# Tuning a minibinder against a Fido domain

The target is a Fido domain-containing protein from the Microgenomates group, possibly just one domain of it.

Target sequence: MTNYVTLDLEQVIYIHERIIEAAGGVQGVRDYTMLHSALERCKATFGGEDLYPSSLHKAAALLHSLVMNHAFLDGNKRTAYAVMVRFLNANGLKVTASQSEIVTMCVNVDNEGWKVREILMWLKQRNFHSGSAILKTSRGV

Starting minibinder: MRRRLRIIRKPFPTDDPERKRRAAERVRELLAKATDPNDRFILVLALLMIDDNNASGIDVEEYEE

Here is the predicted structure of the unmutated complex.
């Protein structure tokens, strides 16, 4: 499936700037190549097929790459989460998580070797489609 | 023991511009007082979501952890 909305570089940098202004740290992109690479990962195909076939799967890949690529000077985990949320909303999906759940998930990606698969499962437990029949499931927390 | 902030989604949102403006005002007031970086992160995330035309019913509430 290939119908989805992506974020461009300007939108992601805007989000980062807002995060740093509020939550602290040093403004700036450390590595534009790594930032571009992170944004392109979720669009990856092999043999003409999406490596991340659903918008939720693409969101997990996007978060993983933004955490692991360390493209910003500061706030990579927080920015990764905020960017993922913007991507989900643009694609008609929602996520609800507590402050501690967000921190734990991002730390697990950075420190505990969580891959895209683990992030995807985390999202599936907390995700609701806007106006779709998938809504109304209990949260896994 | 500890006061924390979380983002919530109001049921049955009439997400007209006035509701969004009031929600953003409340969040900015909380942000002006907040000193904890994680609270400040949650508040700025809330502002980004309120300003997102693809999100509706966004607000912030306190809870005890």
């Amino acid at each position: 499936m290939t119908n989805y909305v992506t974020l461009d570089l300007e939108q992601v940098i805007y989000i980062h700037e807002r995060i740093i202004e509020a939550a602290g740290g040093v403004q700036g992109v450390r590595d534009y190549t790594m930032l571009h690479s992170a944004l392109e990962r979720c669009k990856a195909t092999f043999g003409g097929e999406d490596l991340y076939p659903s918008s939720l799967h693409k969101a997990a890949a996007l978060l993983h790459s933004l955490v692991m690529n360390h493209a910003f000077l500061d706030g990579n985990k927080r920015t990764a989460y905020a960017v993922m949320v913007r991507f989900l909303n643009a694609n008609g999906l929602k996520v609800t998580a507590s402050q501690s759940e967000i921190v734990t998930m991002c730390v697990n990606v950075d420190n505990e070797g969580w891959k895209v698969r683990e992030i995807l499962m985390w999202l599936k437990q907390r995700n609701f489609h806007s106006g779709s029949a998938i809504l109304k499931t209990s949260r896994g927390v | 023991m500890r006061r924390r902030l979380r983002i919530i989604r109001k049921p049955f949102p009439t997400d007209d511009p006035e509701r969004k403006r009031r929600a953003a005002e409340r969040v900015r007031e909380l942000l002006a007082k907040a000193t904890d970086p994680n609270d400040r992160f949650i508040l700025v995330l809330a502002l980004l979501m309120i300003d997102d035309n693809n999100a509706s019913g966004i607000d912030v509430e306190e809870y005890e952890e």

The site spans helical target residues, including Ile19, Ala22, Arg78, Tyr81, Val85, Arg86, Asn89 and Gln99, and neighboring strand and loop residues such as Lys94, Ser98 and Phe128. The binder meets it mainly through its second helix, a loop and its strands.

All structures and binding effects here are computed, not measured. Each mutant alters the current lead, initially the starting binder.

## Mutant 1

Problem: Binder Arg9 rests against the target's like-charged Lys94, Val44 against target Arg18, Ile19 and Ala22, and Met49 against target Val85. What does R9W+V44L+M49F do?

Solution: Predicted binding is much weaker, and the mutant is dropped. It cannot be placed reliably on the target. The larger side chains may crowd the interface, but none can be blamed individually.

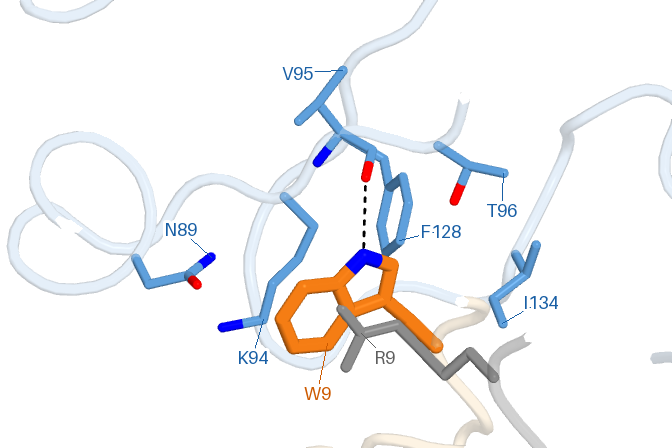
R9W near target Lys94 and Phe128, with the old side chain gray, the new one orange and target residues blue. The close-ups each come from a single predicted structure, whose polar contacts are dashed; some don't hold up in repeat predictions, and the text doesn't count them.

## Mutant 2

Problem: Binder Arg9, on the first strand, lies against target Lys94. How does R9Y fare alone?

Solution: Predicted binding is much stronger, making this the current lead. Tyr9 contacts target Lys94 and Phe128. It probably relieves repulsion between positive charges while offering a ring to the lysine's carbon chain and the aromatic neighbor.

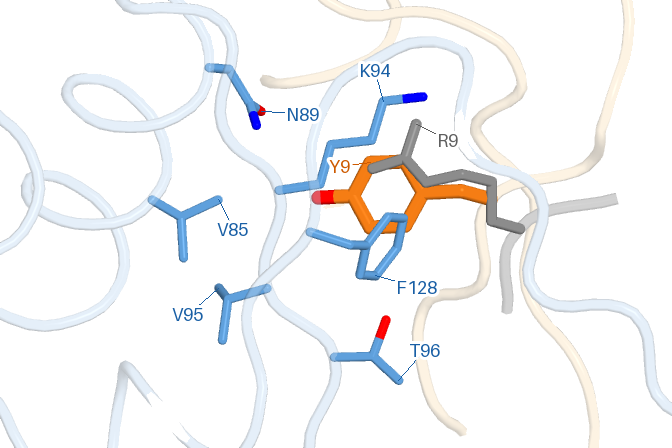
R9Y with target Asn89, Lys94 and Phe128.

## Mutant 3

Problem: Binder Tyr9 touches target Lys94 and Phe128, while binder Asn53 and Ile58 make no lasting target contact. What follows from Y9Q+N53D+I58V?

Solution: The mutant is set aside, with much weaker predicted binding. Gln9 keeps target Lys94 but loses Phe128, and the other new residues stay off the target. Losing the ring is a plausible cause, though not an isolated one.

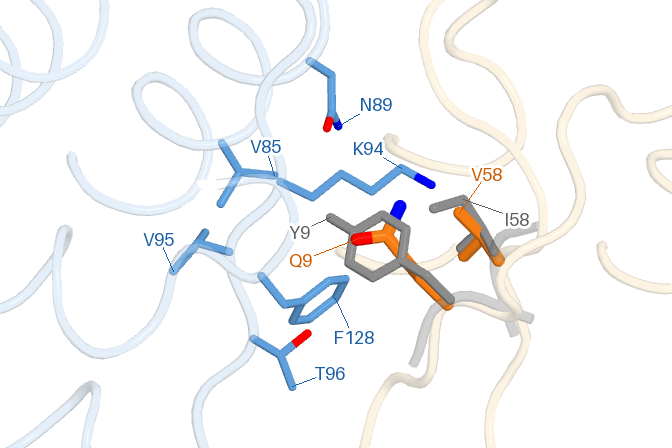
Y9Q+I58V with target Lys94 and Phe128.

## Mutant 4

Problem: Binder Arg4 leans on target Gln99, Leu5 makes a backbone hydrogen bond with it, and Ala55 touches target Asn89. What about R4Q+L5N+A55I?

Solution: Predicted binding becomes much weaker, so the current lead stays. Binder Gln4 and Asn5 only graze the target around Gln99, while Ile55 retains the Asn89 contact. A loosened first strand may be responsible.

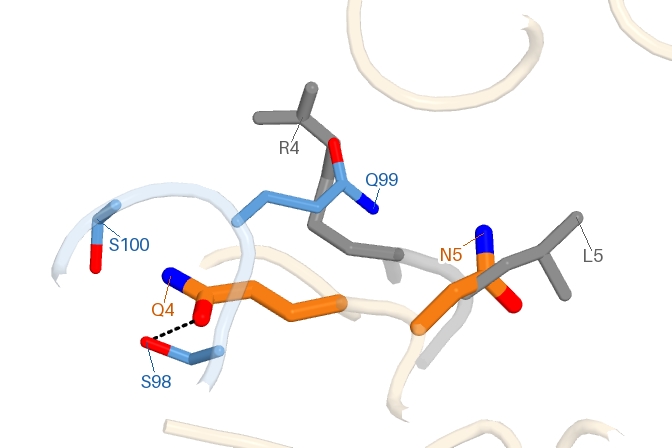
R4Q+L5N with target Ser98, Gln99 and Ser100.

## Mutant 5

Problem: Binder Asn38, in the second helix, hydrogen-bonds to target Arg78. What is the effect of N38D?

Solution: Predicted binding is about the same, and the mutation is not kept. Asp38 forms a salt bridge with target Arg78. The cost of stripping water from the charges may offset their attraction.

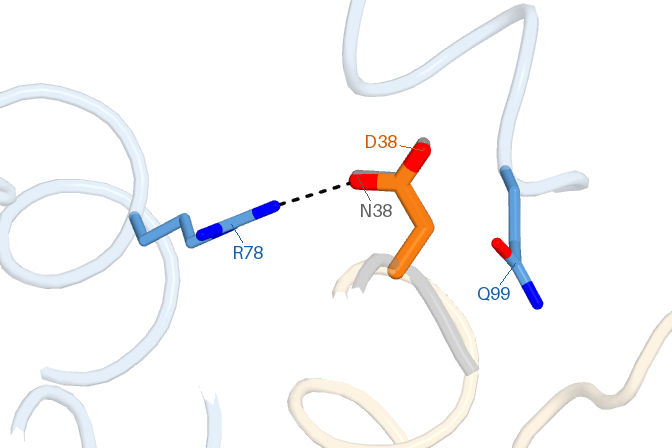
N38D with target Arg78 and Gln99.

## Mutant 6

Problem: Binder Ile7 grazes target Thr96, Tyr9 meets target Lys94 and Phe128, and Glu65 hydrogen-bonds to target Ser100. How does I7V+Y9R+E65A compare?

Solution: Much weaker predicted binding rules it out, and no dependable bound arrangement emerges. Arg9 presumably restores the repulsion with target Lys94, and Ala65 lacks glutamate's hydrogen-bonding group, but their separate costs are unknown.

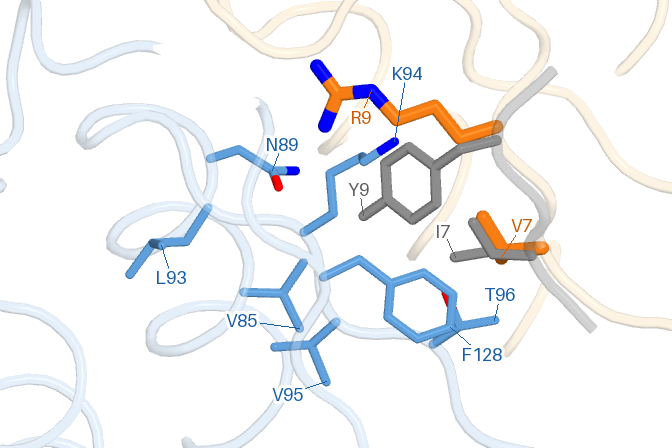
Y9R+I7V with target Lys94, Thr96 and Phe128.

## Mutant 7

Problem: Binder Val44 sits against target Arg18, Ile19 and Ala22, whereas binder Phe12 and Asp59 have no regular target partner. What happens with F12E+V44A+D59E?

Solution: Predicted binding is stronger, and all three mutations enter the current lead. Ala44 touches only target Ile19, while binder Leu48 gains contact with Ile19 and a backbone hydrogen bond to target Arg86. A smaller residue may let the helix settle better, although the glutamates, both off the interface, could also contribute.

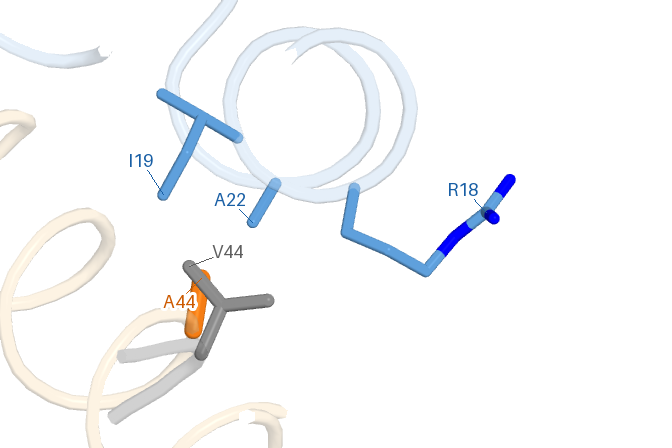
V44A with target Arg18, Ile19 and Ala22.

## Mutant 8

Problem: Binder Asp51, at the end of the second helix, just brushes target Tyr14. Does D51E matter?

Solution: Predicted binding hardly changes, so Asp51 remains. The longer Glu51 hydrogen-bonds to target Tyr14 and forms a salt bridge with target Arg86. Pinning down a flexible side chain may cost what these bonds provide.

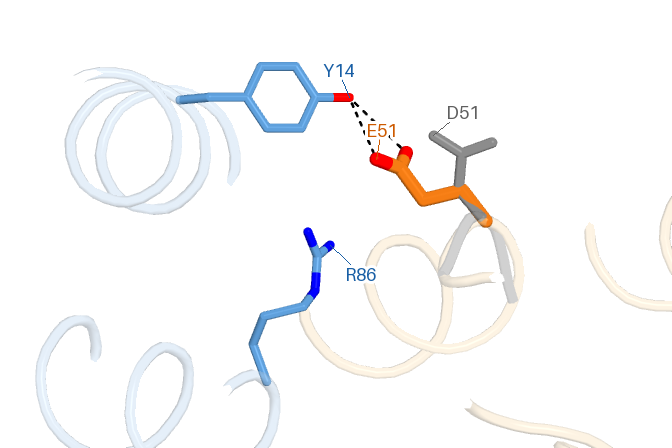
D51E with target Tyr14 and Arg86.

## Mutant 9

Problem: Binder Lys10 lies in a loop without sustained target contact. What does K10I do?

Solution: The current lead stands, as predicted binding is essentially unchanged. Ile10 also stays clear of the target, which likely explains the indifference.

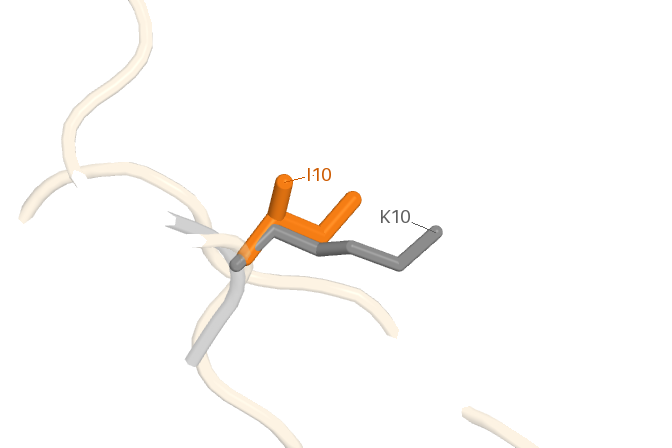
K10I, with no target residue close enough to draw.

## Mutant 10

Problem: Binder Ile42, in the second helix, presses against target Gln99. How does I42Q perform?

Solution: Predicted binding is much weaker, and Ile42 stays. Gln42 adds a hydrogen bond to target Gln99, but binder Arg4 loses that residue and Tyr9 loses target Lys94 and Phe128. The nonpolar isoleucine seems to support a fit that a hydrogen bond cannot replace.

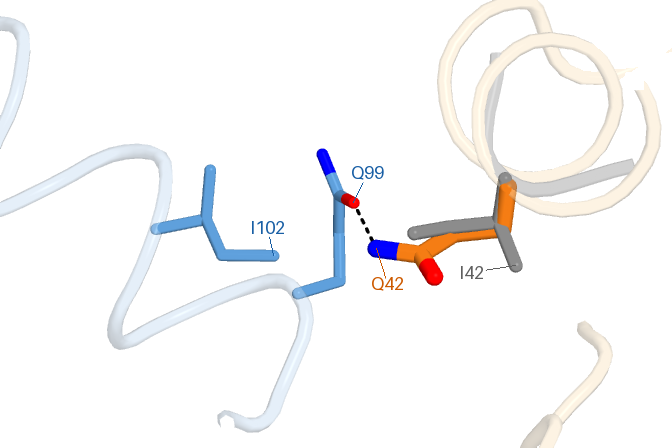
I42Q with target Gln99 and Ile102.

## Mutant 11

Problem: Binder Arg4 and Leu5 engage target Gln99, and Leu31, in the first helix, touches target Ala22. What comes of R4Y+L5A+L31Y?

Solution: With much weaker predicted binding, this mutant is discarded. Ala5 and Tyr31 preserve the old contacts, but Tyr4 hardly reaches target Gln99. The binder shifts, pulling Ala44 and Leu48 off target Ile19, which may explain the decline without identifying the mutation responsible.

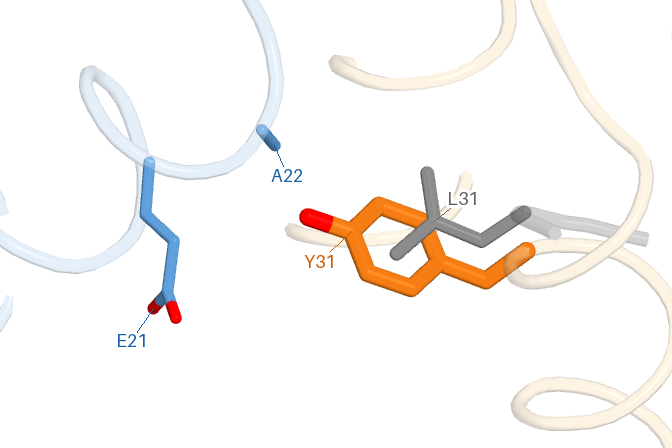
L31Y with target Glu21 and Ala22.

## Mutant 12

Problem: Binder Arg4 lies along target Gln99. What does R4I do by itself?

Solution: Predicted binding is weaker, so Arg4 is retained. Ile4 has no lasting target contact, and binder Leu5 and Tyr63 lose their hydrogen bonds to target Gln99. Arginine's long reach may help seat both strands, consistent with the glutamine and tyrosine mutants here.

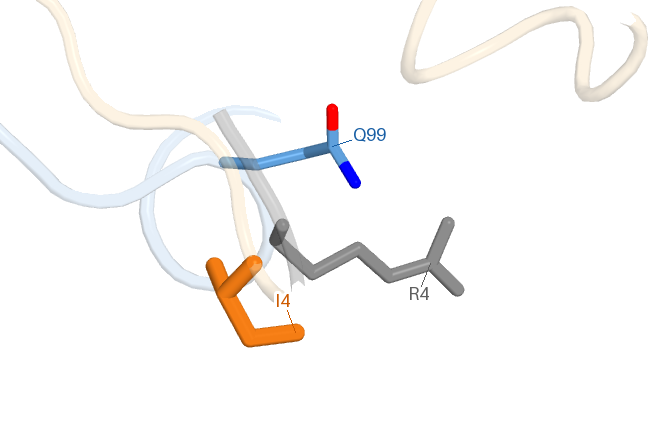
R4I with target Gln99.

## Mutant 13

Problem: Binder Ile7 skims target Thr96, Leu31 touches target Ala22, and Asp39 hydrogen-bonds to target Gln99. What is expected of I7F+L31V+D39I?

Solution: The result is much weaker predicted binding, and nothing carries forward. Phe7 remains marginal, Val31 loses target Ala22, and Ile39 cannot make the side-chain hydrogen bond. The binder moves, and its Arg4 and Leu5 also release target Gln99, suggesting that disruption there contributes.

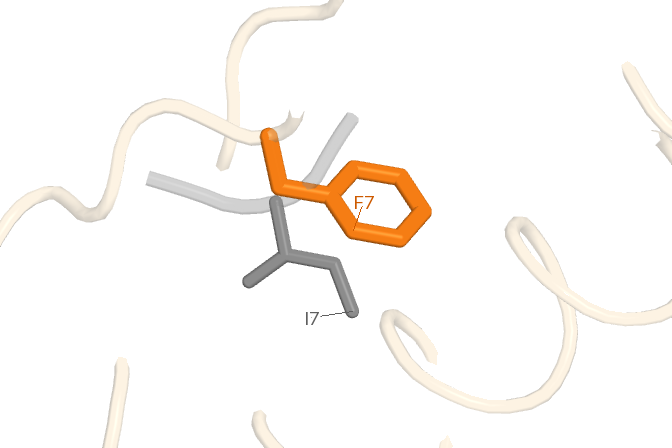
I7F, with no target residue near enough to show.

## Mutant 14

Problem: Binder Lys10 is off the interface, Asn38 hydrogen-bonds to target Arg78, and Ser56, in a loop, grazes target Lys94. How does K10I+N38D+S56P fare?

Solution: Predicted binding stays level, leaving the current lead in place. Ile10 remains free and Asp38 again pairs with target Arg78. Pro56 meets target Asn89 and Lys94, while binder Asn54 loses Asn89, so the loop may simply be trading contacts.

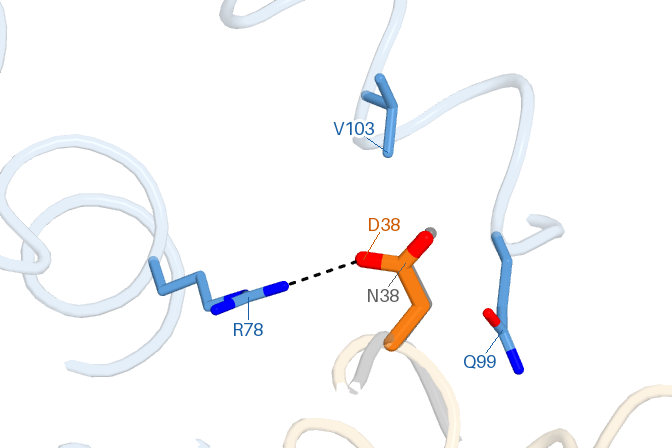
N38D with target Arg78, Gln99 and Val103.

## Mutant 15

Problem: Binder Tyr63, on the second strand, touches target Ser98 and hydrogen-bonds to the backbone of target Gln99. What does Y63F change?

Solution: Predicted binding turns out weaker, and Tyr63 is kept. Phe63 still meets target Ser98, but the hydrogen bond disappears, and binder Arg4 and Leu5 lose target Gln99. The hydroxyl probably helps anchor this cluster.

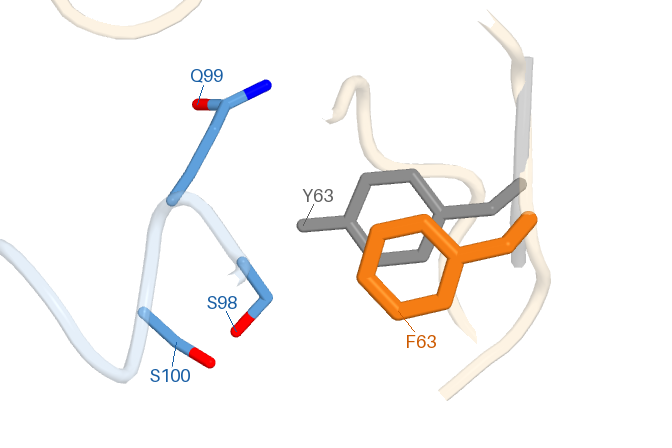
Y63F with target Ser98, Gln99 and Ser100.

## Mutant 16

Problem: Binder Ile50 belongs to the second helix but has no persistent target contact. What about I50L?

Solution: No real difference appears in predicted binding, and the mutation is left behind. Leu50 likewise misses the target, so a similar nonpolar residue probably serves equally well, even though binder Ala44 loses touch with target Ile19.

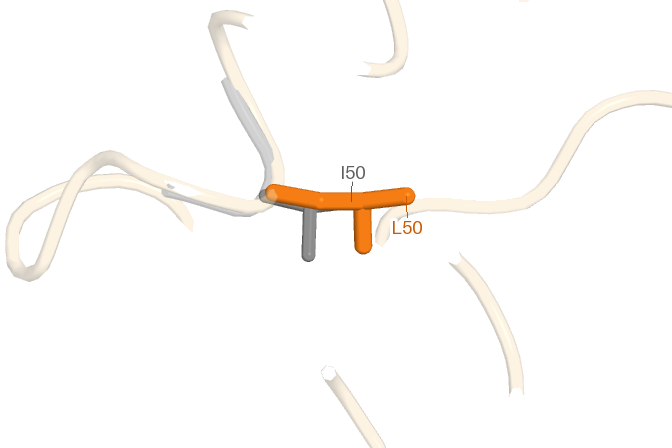
I50L, with no target residue within drawing range.

## Mutant 17

Problem: Binder Ile50 is clear of the target, while Asp51 and Ser56 lightly brush target Tyr14 and Lys94, respectively. What does I50L+D51E+S56P yield?

Solution: Predicted binding is comparable, so the current lead holds. Glu51 again bonds to target Tyr14 and Arg86, Pro56 meets target Asn89 and Lys94, and Leu50 stays free. These added contacts apparently bring little net benefit even together.

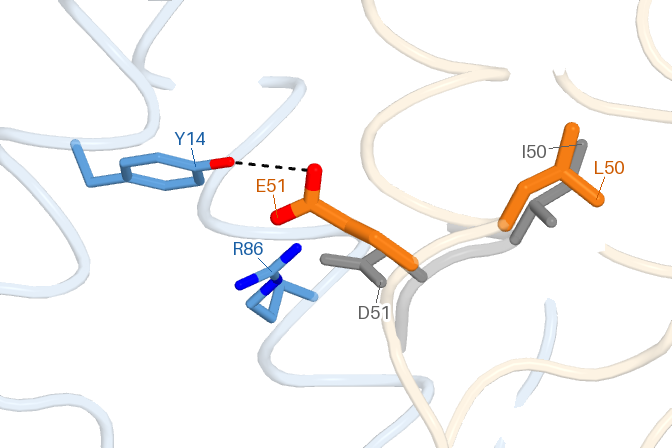
D51E+I50L with target Tyr14 and Arg86.

## Mutant 18

Problem: Binder Leu45, midway along the second helix, nestles against target Tyr81, Ala82 and Val85. What follows from L45V?

Solution: Predicted binding is roughly equal, and Leu45 stays. Val45 reaches only target Ala82, and binder Ala44 and Leu48 lose target Ile19, while binder Met49 gains target Arg86. The contacts do not explain why this costs so little.

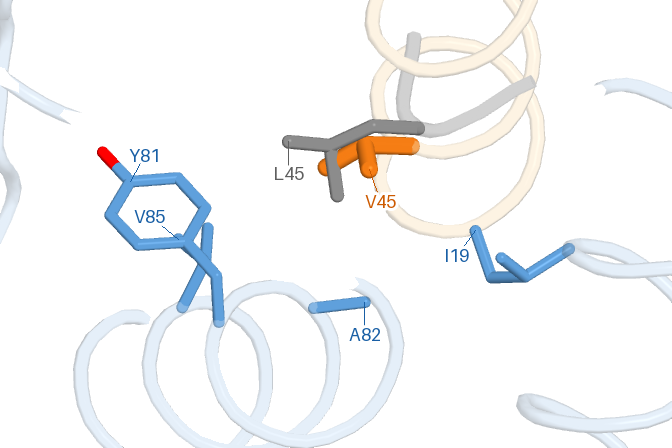
L45V with target Tyr81, Ala82 and Val85.

## Mutant 19

Problem: Binder Pro13 occupies a loop with no stable target contact. Does P13E make a difference?

Solution: Predicted binding is little altered, and the mutation is not adopted. Glu13 finds no target partner either, so its charge likely has little influence.

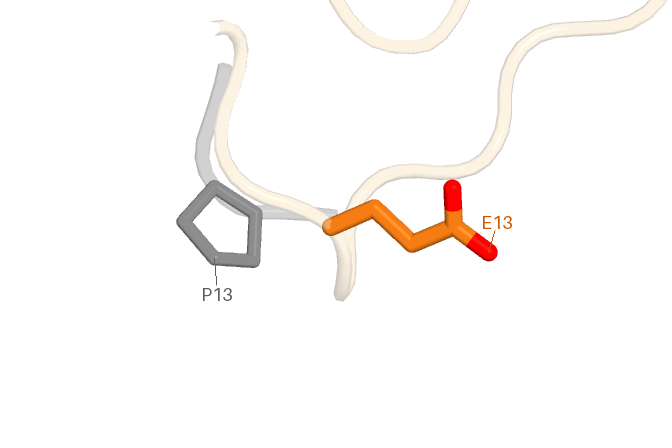
P13E, with no target residue nearby to display.

## What the target wants

The best design overall is mutant 7, carrying R9Y+F12E+V44A+D59E relative to the start. Its modelled interface is confident, and its predicted binding is much stronger than the starting binder's.

Final sequence: MRRRLRIIYKPEPTDDPERKRRAAERVRELLAKATDPNDRFILALALLMIDDNNASGIEVEEYEE

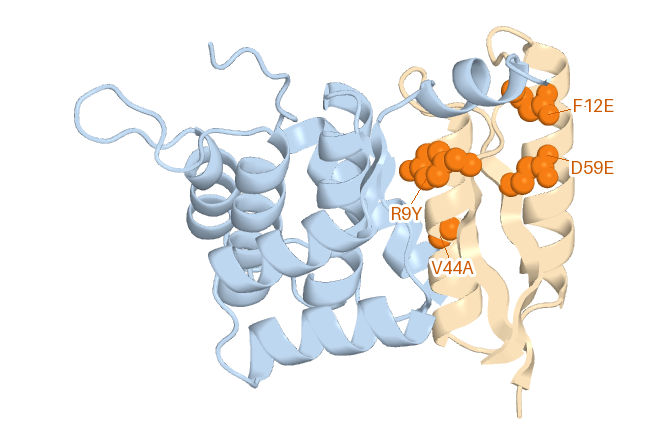
The whole final complex, with the target pale blue, the binder pale orange and side chains that differ from the start as orange spheres.

The predictions favor a largely nonpolar helix face, with binder Phe41, Leu45, Leu48 and Met49 covering the target around Ile19, Tyr81 and Val85. Valine is tolerated at binder position 45, and alanine appears to suit position 44, though it was never tested alone. Binder Asn38 and Asp52 supply polar partners for target Arg78 and Arg86.

Beside target Lys94 and Phe128, the predictions favor tyrosine at binder position 9, the clearest single gain. Around target Gln99, they favor the long Arg4, the nonpolar Ile42 and the hydroxyl-bearing Tyr63, with hydrogen bonds from Asp39 and the Leu5 backbone also present.

Extra salt bridges at binder positions 38 and 51 bring no clear predicted gain, nor do the swaps tried at positions 10, 13 and 50. The predictions argue against a positive charge facing target Lys94, against enlarging binder positions 9, 44 and 49 together, and against loosening the contacts around target Gln99.